# Redesigning a nanobody against a Clostridium repressor

The target is the multidrug resistance operon repressor from Clostridium.

Target sequence: MENSKASVLIKLTNSIYRCTQMYVDKKLKKFNLTTGTYPYILVLKRREGINQNELSRELNVDKSLCSRTIKRLIGLNYIRMEENKEDIRAHKLYITNKAEDVMPKIVKIIQEWIHILVQGTDEQEIAISIEFLERVLKNGTIYREKYCERMKKIE

Starting nanobody, numbered sequentially along the chain: EVQLQASGGGFVQPGGSLRLSCAASGYNIGFFPIGWFRQAPGKEREFVSAIDTGRNDPTYYADSVKGRFTISRDNSKNTVYLQMNSLRAEDTATYYCAPAKLKDGKMVADSSDYWGQGTQVTVSS

Structure prediction before any mutation:
């Protein structure tokens, strides 16, 4: 399999994420938020009332990390949970007024970082790159789904 | 301060087409959904269409407009469009754009504070 250009894909995506952490975590520190936590708030702003499993799938994070992060964000009063004593997995998640108040500041910081990252590119270059990355992500997601199904069948 | 300016309405014959625009300021349409809603005289405001962010830019349509209306966005202009084709008399209404969200699986307006003036669409029968 020839993939000289593709061979750096994982290195590039990991490096972009690390640069993002260094910028975003610094800028969001005053809100006690990080690159790993702010997306939870943005998703819940768009999709109020979803449960933990739905949130985990949208964020592409494993369930245990998602659960721990939700607990942290509840403790910071950014997320609230509507409890269901009979089915804890059916609990609905919502953002708080505190999260609403910081939302414009979060968006501004992320938008500033995006502008830095895409300097010297044009709209067509960006659109082509996004299509490519979405296809790569879809391939990875499909593989993980098949792997999870295979592991269930082993027992 | 969030401002949403709907425009592009007018008079049109049945079967005709119109394209509505929603220009946003203070609200980033690349991060949060925008929806179209309409209100005919003497009726309640109803959902028409919305576009979310994220993978594949999910779109939502009321059953009454599916296949005839198409929503789209231009993030560089921070503007959302509603292409309305095969217009019918029952599409006559004032059309508003507003911030939207999925609440308990249903697409709703995020806040009524941003409705603005709207734009009139009249389909003469």
């Amino acid at each position: 399999m020839e993939n000289s250009k593709a061979s750096v894909l994982i290195k590039l995506t990991n490096s972009i994420y690390r640069c993002t952490q260094m910028y975003v975590d610094k800028k969001l520190k005053k809100f006690n938020l990080t690159t790993g936590t702010y997306p939870y708030i943005l998703v819940l702003k768009r999709r109020e009332g979803i449960n933990q499993n739905e949130l985990s799938r949208e964020l592409n994070v494993d369930k245990s990390l998602c659960s721990r992060t939700i607990k942290r964000l509840i403790g910071l009063n950014y997320i609230r949970m509507e409890e269901n004593k009979e089915d804890i997995r059916a609990h609905k998640l919502y953002i708080t007024n505190k999260a609403e108040d910081v939302m414009p500041k979060i968006v501004k910081i992320i938008q500033e970082w995006i502008h830095i990252l895409v300097q010297g590119t044009d709209e067509q270059e960006i659109a082509i790159s996004i299509e490519f990355l979405e296809r790569v992500l879809k391939n990875g997601t499909i593989y993980r789904e098949k792997y999870c199904e295979r592991m269930k069948k082993i027992e | 301060e969030v401002q949403l300016q709907a425009s592009g309405g007018g008079f049109v014959q049945p079967g005709g087409s119109l394209r509505l625009s929603c220009a946003a300021s203070g609200y980033n349409i690349g991060f949060f959904p925008i929806g179209w809603f309409r209100q005919a005289p003497g009726k309640e405001r109803e959902f028409v269409s919305a576009i979310d962010t994220g993978r594949n830019d999910p779109t939502y349509y009321a059953d009454s407009v599916k296949g005839r209306f198409t929503i789209s966005r231009d993030n560089s202009k921070n503007t959302v469009y509603l292409q309305m084709n095969s217009l019918r008399a029952e599409d006559t209404a004032t059309y508003y754009c507003a911030p939207a969200k999925l609440k308990d699986g249903k697409m709703v307006a995020d806040s009524s504070d941003y409705w603005g003036q709207g734009t009139q669409v009249t389909v003469s029968s």

All structures and outcomes here are computed predictions, not laboratory measurements.

## 1. What do K101T and K103Y do together?

Both lysines sit in the binder's CDR3 loop. K101 rests against target R46 and E48 and forms a salt bridge with the latter, while K103 only grazes E48.

Predicted binding is greatly reduced, and the binder has no reliable placement. Losing the salt bridge may be responsible, but the substitutions are not separated here. The starting nanobody remains the baseline, the design on which the next is built.

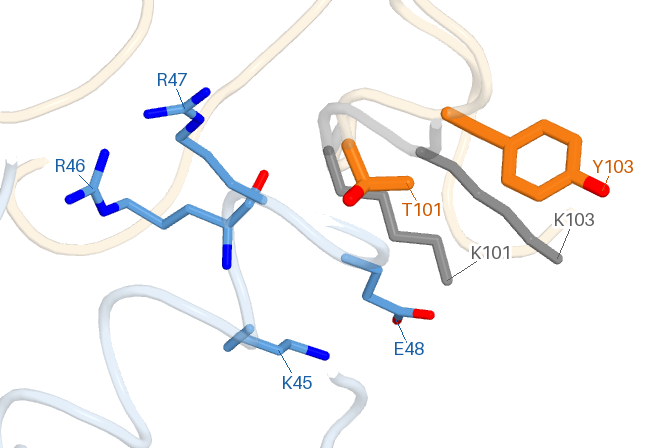
K101T and K103Y overlaid on the earlier pose, with old side chains gray, new ones orange, and target K45, R46, R47 and E48 blue. Throughout, dashed lines are the polar contacts of just the one model drawn; the text follows the consensus of the predictions, so the two can differ.

## 2. How does R55T affect CDR2?

The binder's R55 lies against target L137. With threonine there, predicted binding is essentially unchanged, and the baseline stays. T55 barely reaches target E134, which suggests that the arginine's contact contributes little.

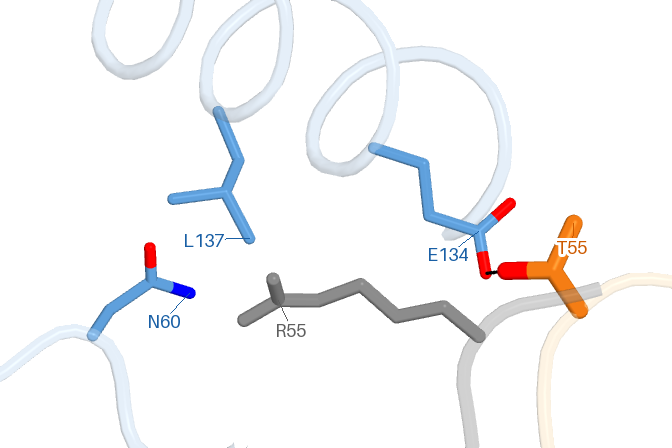
R55T with target N60, E134 and L137.

## 3. What happens with K101Y alone?

This substitution replaces the binder lysine that contacts target R46 and pairs with E48. The modelled interaction gets much weaker, and no dependable pose emerges. Tyrosine, like threonine, is uncharged, so this position probably needs a positive charge facing E48.

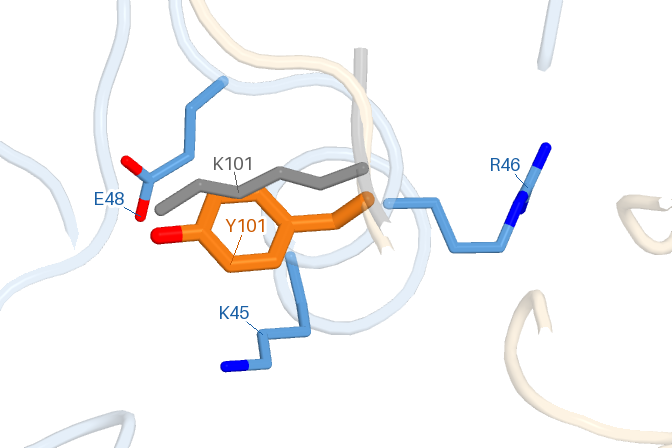
K101Y with target K45, R46 and E48.

## 4. What comes of pairing P33M with S112Y?

In the binder, CDR1's P33 leans on target R46, while CDR3's S112 has no consistent partner. The pair is expected to help, and both enter the baseline.

The contacts do not explain why. M33 only brushes R46, and Y112 makes no lasting contact. Elsewhere, binder D104 gains packing against target Y94, while K101 and L102 lose theirs against target E48 and R47, respectively.

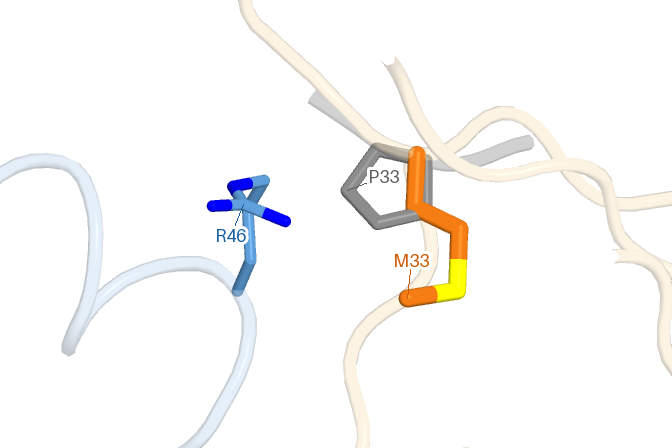
P33M beside target R46.

## 5. Does T53V make a difference?

The binder's T53, in CDR2, hardly meets target R46. Predicted binding is improved with valine, which is carried forward.

V53 now packs against R46. Valine is about the size of threonine but has a methyl in place of the hydroxyl, which probably suits the hydrocarbon stretch of the arginine side chain.

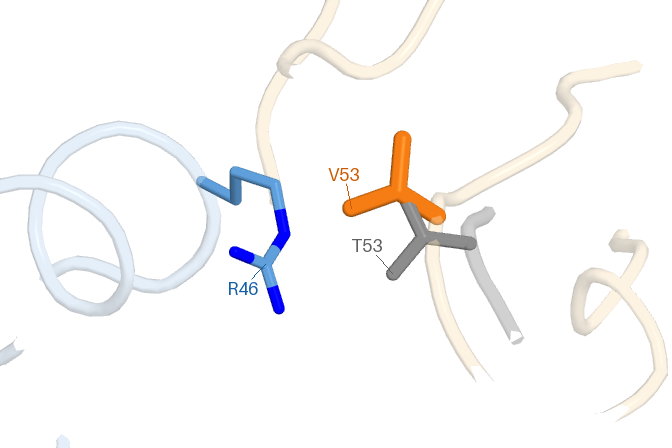
T53V beside target R46.

## 6. What does the hydroxyl of F31Y change?

F31, in the binder's CDR1, sits on a helical patch formed by target V107, I110 and Q111. The modelled interaction gets weaker with tyrosine, so F31 stays.

Y31 keeps those contacts and adds target I114, but neighboring F32 loses its packing against target K45 and V107. The hydroxyl may fit poorly on this largely nonpolar surface.

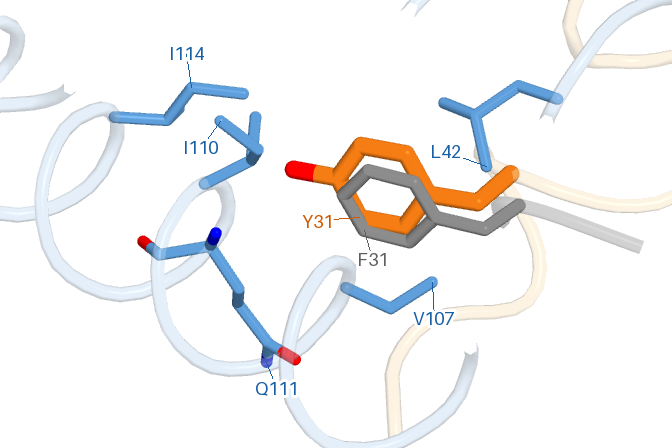
F31Y with target L42, V107, I110, Q111 and I114.

## 7. How do N28D, R55T and K103R combine?

In the current baseline, CDR1's N28 hydrogen-bonds to target Q111, R55 forms a salt bridge with target E134, and K103 skims target E48 and Y94. Predicted binding stays about level, and none of the three is kept.

D28 preserves the hydrogen bond, and T55 gives up the salt bridge. R103 gains one with E48 but approaches the target's positively charged R80. These effects may cancel, or each may be small.

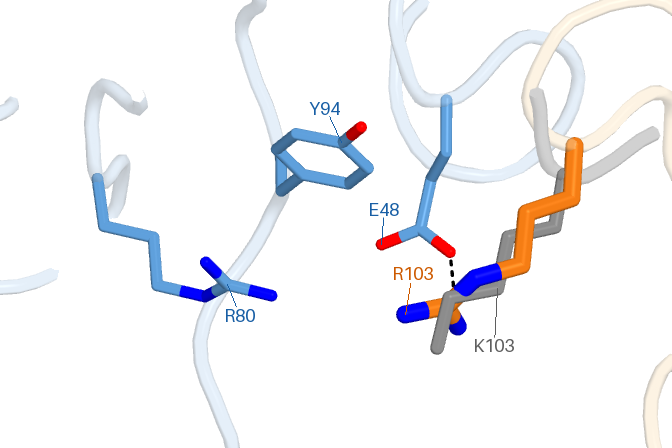
K103R with target E48, R80 and Y94.

## 8. What follows from M33D, D104L and D110R?

Binder M33 lightly touches target R46. In CDR3, D104 makes a backbone hydrogen bond with target E48, a salt bridge with K92 and a hydrogen bond to Y94. Binder D110 pairs with target K45, though it also lies near E100.

The combination is expected to hurt badly and is dropped. No convincing pose is found. Plausibly, removing two acids that face target lysines costs too much, although no single substitution can be blamed.

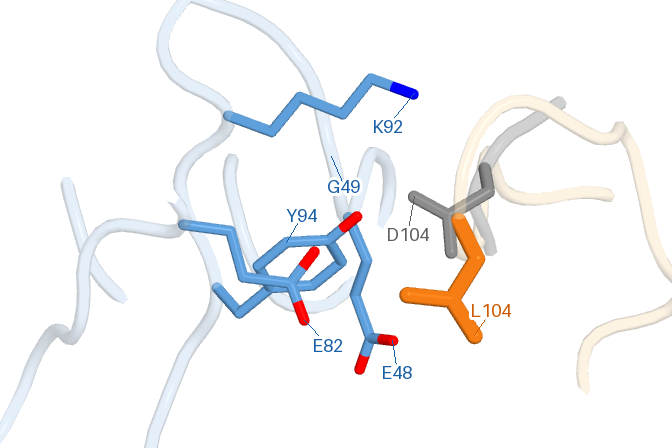
D104L with target E48, G49, E82, K92 and Y94.

## 9. Where do N28R, F32H and D52S lead?

The binder's N28 hydrogen-bonds to target Q111, its F32 rests on K45, M103 and V107, and its CDR2 residue D52 forms a salt bridge with R46. Predicted binding falls sharply, leaving the baseline in place.

R28 still touches Q111 but without the hydrogen bond, while H32 and S52 scarcely reach V107 and R46. The loss probably reflects some mix of missing polar bonds and poorer packing.

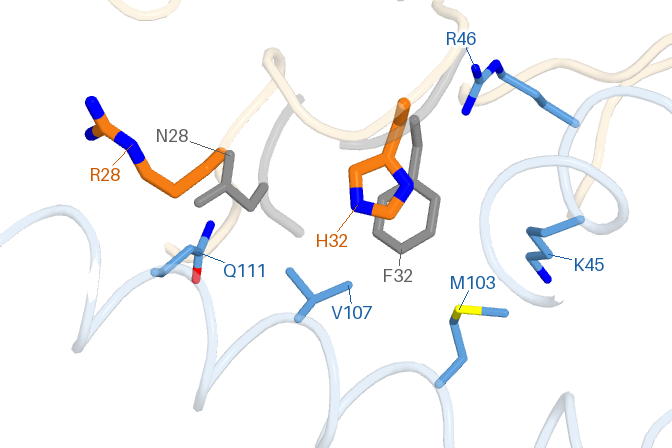
F32H and N28R with target K45, R46, M103, V107 and Q111.

## 10. What is the effect of R55S?

Serine replaces the binder arginine that pairs with target E134. The modelled interaction is about as strong as before, and R55 stays. S55 hydrogen-bonds to E134, but since threonine does as well with hardly any contact, the position seems simply tolerant.

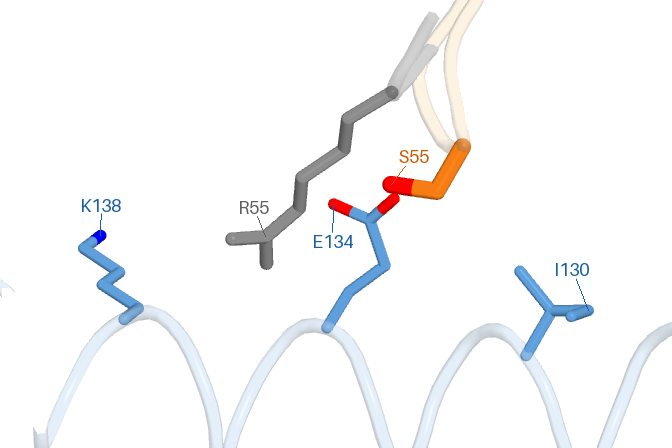
R55S with target I130, E134 and K138.

## 11. How does a design with F31W, D52Y and R55K fare?

Binder F31 covers target V107, I110 and Q111, while D52 and R55 form salt bridges with target R46 and E134. The modelled interaction gets far weaker, and the design is set aside.

W31 adds contact with target I114. Y52 and K55 touch their partners without salt bridges, and binder M33 takes over from V53 against R46. Given the tolerance at position 55, the lost acid and the bulkier ring at 31 are the likelier causes.

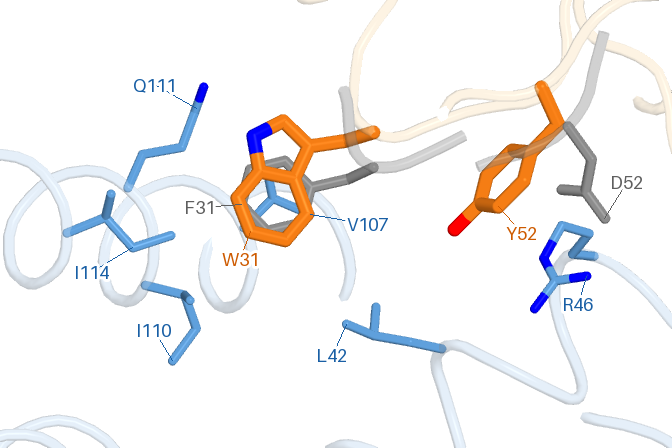
F31W and D52Y with target L42, R46, V107, I110, Q111 and I114.

## 12. What does the smaller side chain of F31N do?

Here a polar amide replaces the binder's ring on target V107, I110 and Q111. Predicted binding is reduced, so phenylalanine is retained.

The pose shifts and N31 meets target L42 instead. Binder F32 and V53 lose packing, and R55 moves close to the like-charged target R46. The phenyl ring appears to help hold the whole binder in position.

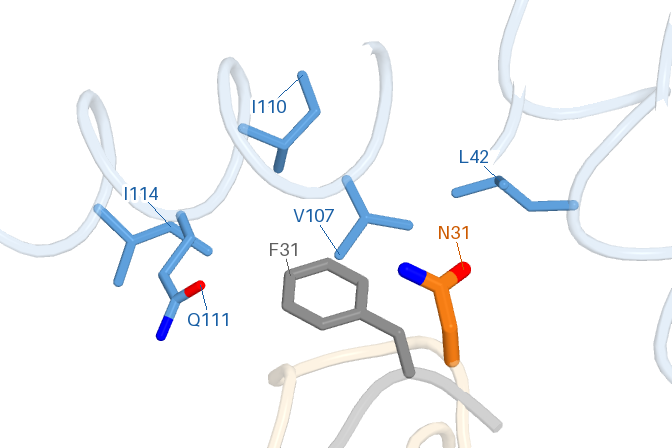
F31N with target L42, V107, I110, Q111 and I114.

## 13. What do R55T, K103Y and S111G add up to?

Binder R55 pairs with target E134, K103 just brushes target E48 and Y94, and CDR3's S111 has no stable contact. The modelled interaction gets stronger, and all three substitutions join the baseline.

Y103 packs against E48 and Y94, whereas T55 barely meets E134 and G111 has no steady partner. The new aromatic packing is a plausible source of the gain, though it is not isolated. This also points to K101T as the likely problem in design 1.

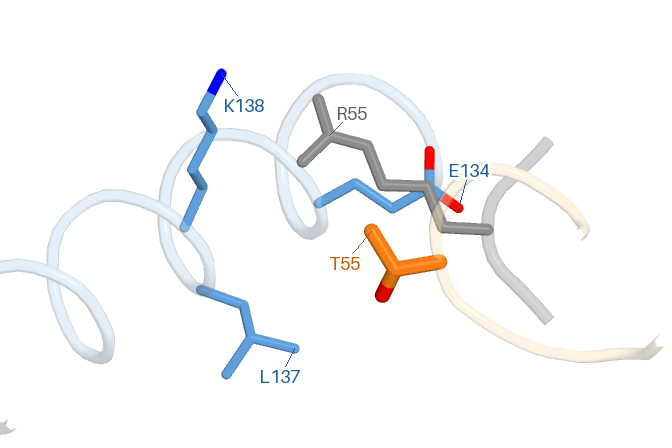
R55T with target E134, L137 and K138.

## 14. How does the interface respond to F32P and D110Y?

Binder F32 now rests on target V107, and D110 pairs with target K45. These substitutions are expected to hurt, and neither is adopted.

P32 only grazes target R46, as Y110 does K45 and E100. The binder shifts, gaining a few contacts elsewhere but pulling F31 off its patch. Proline may reshape CDR1, and the missing salt bridge could also contribute.

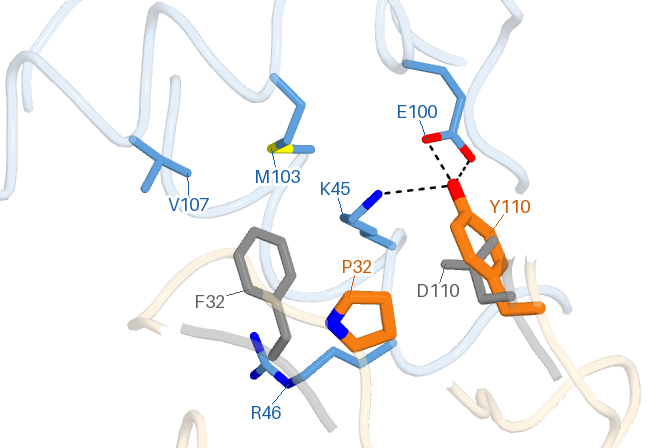
D110Y and F32P with target K45, R46, E100, M103 and V107.

## 15. What happens when F31Y comes with M33I?

The binder's F31 lies on target V107, I110 and Q111, and its M33 is at the edge of contact with R46. Predicted binding is reduced, and the baseline holds.

Y31 keeps the same partners and I33 packs against R46, so the contacts offer no clear explanation. Design 6 makes the tyrosine the first suspect.

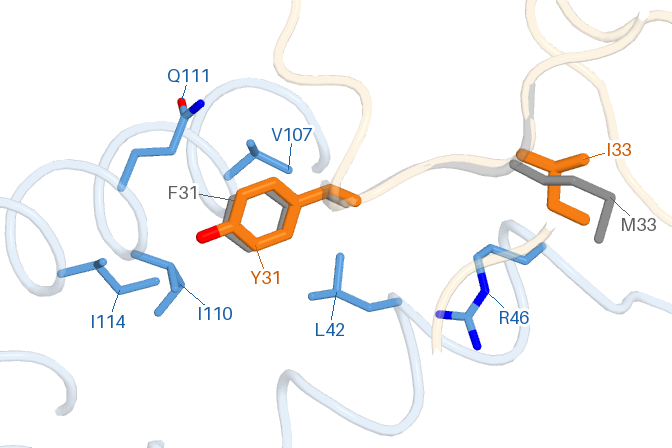
F31Y and M33I with target L42, R46, V107, I110, Q111 and I114.

## 16. What results from F32Q, D52E and L102W?

Binder F32 touches target V107, and D52 now forms salt bridges with both target R46 and R47. In CDR3, L102 lies against R47 and makes backbone hydrogen bonds with target R46 and E48. The modelled interaction gets much weaker, and the design is discarded.

W102 preserves the leucine's contacts, but Q32 has no steady partner and E52 pairs only with R46. Binder F31 also loses target I110, and V53 loses R46. The damage therefore seems to lie in CDR1 and CDR2.

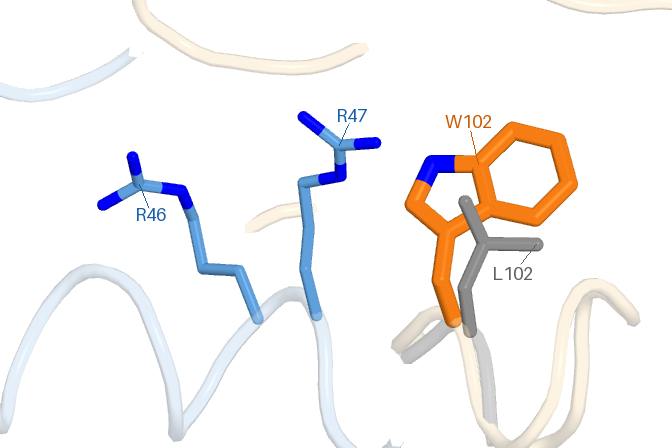
L102W with target R46 and R47.

## 17. What about V53I, K101R and L102I?

Binder V53 and K101 both contact target R46, K101 pairs with target E48, and L102 combines its backbone bonds with packing on target R47. Together these conservative substitutions are expected to hurt, so none is kept.

I53 still meets R46, and I102 keeps the backbone bonds but loses R47. R101 pairs with target E48 and E100 while crowding the positive K45. Repulsion or lost packing may outweigh the added salt bridge.

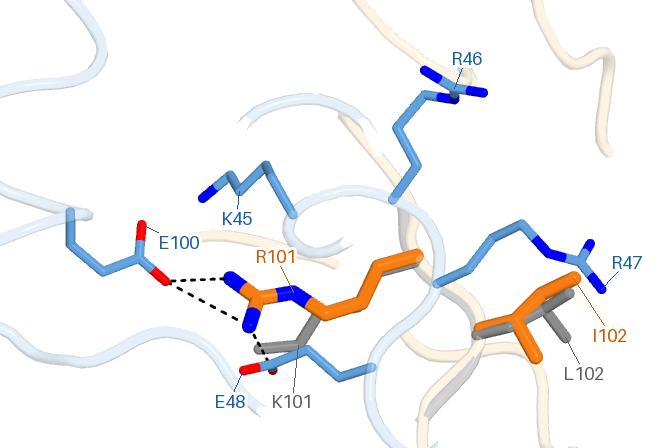
K101R and L102I with target K45, R46, R47, E48 and E100.

## What does this target want from a binder?

Design 13 is the best overall. It carries P33M, T53V, R55T, K103Y, S111G and S112Y, its interface is modelled with confidence, and its predicted binding is greatly improved over the start.

Final sequence: EVQLQASGGGFVQPGGSLRLSCAASGYNIGFFMIGWFRQAPGKEREFVSAIDVGTNDPTYYADSVKGRFTISRDNSKNTVYLQMNSLRAEDTATYYCAPAKLYDGKMVADGYDYWGQGTQVTVSS

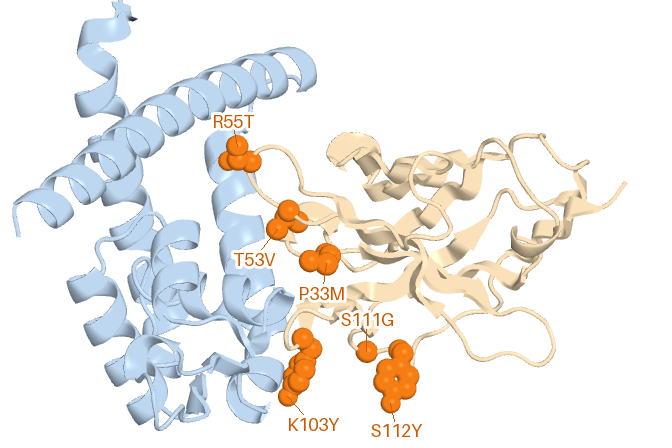
The final complex, with the target pale blue, the binder pale orange and side chains that differ from the start as orange spheres.

The predictions favor a binder that complements the charges along target K45 to E48. Binder D110 faces K45, D52 faces R46 and R47, and K101 faces E48. The backbones of binder L102 and D104 hydrogen-bond to this same stretch, while the D104 side chain engages target K92 and Y94.

They also favor nonpolar packing around those charges. That means binder phenylalanines at 31 and 32 on the target helix around V107, valine at 53 against R46, and probably tyrosine at 103 against E48 and Y94. Binder position 55 is flexible, accepting arginine, serine or threonine.

The modelled outcomes argue against removing the charge at binder position 101 or putting a polar group at 31. They also discourage replacing F32, D52, D104 or D110, although that evidence comes only from combined substitutions.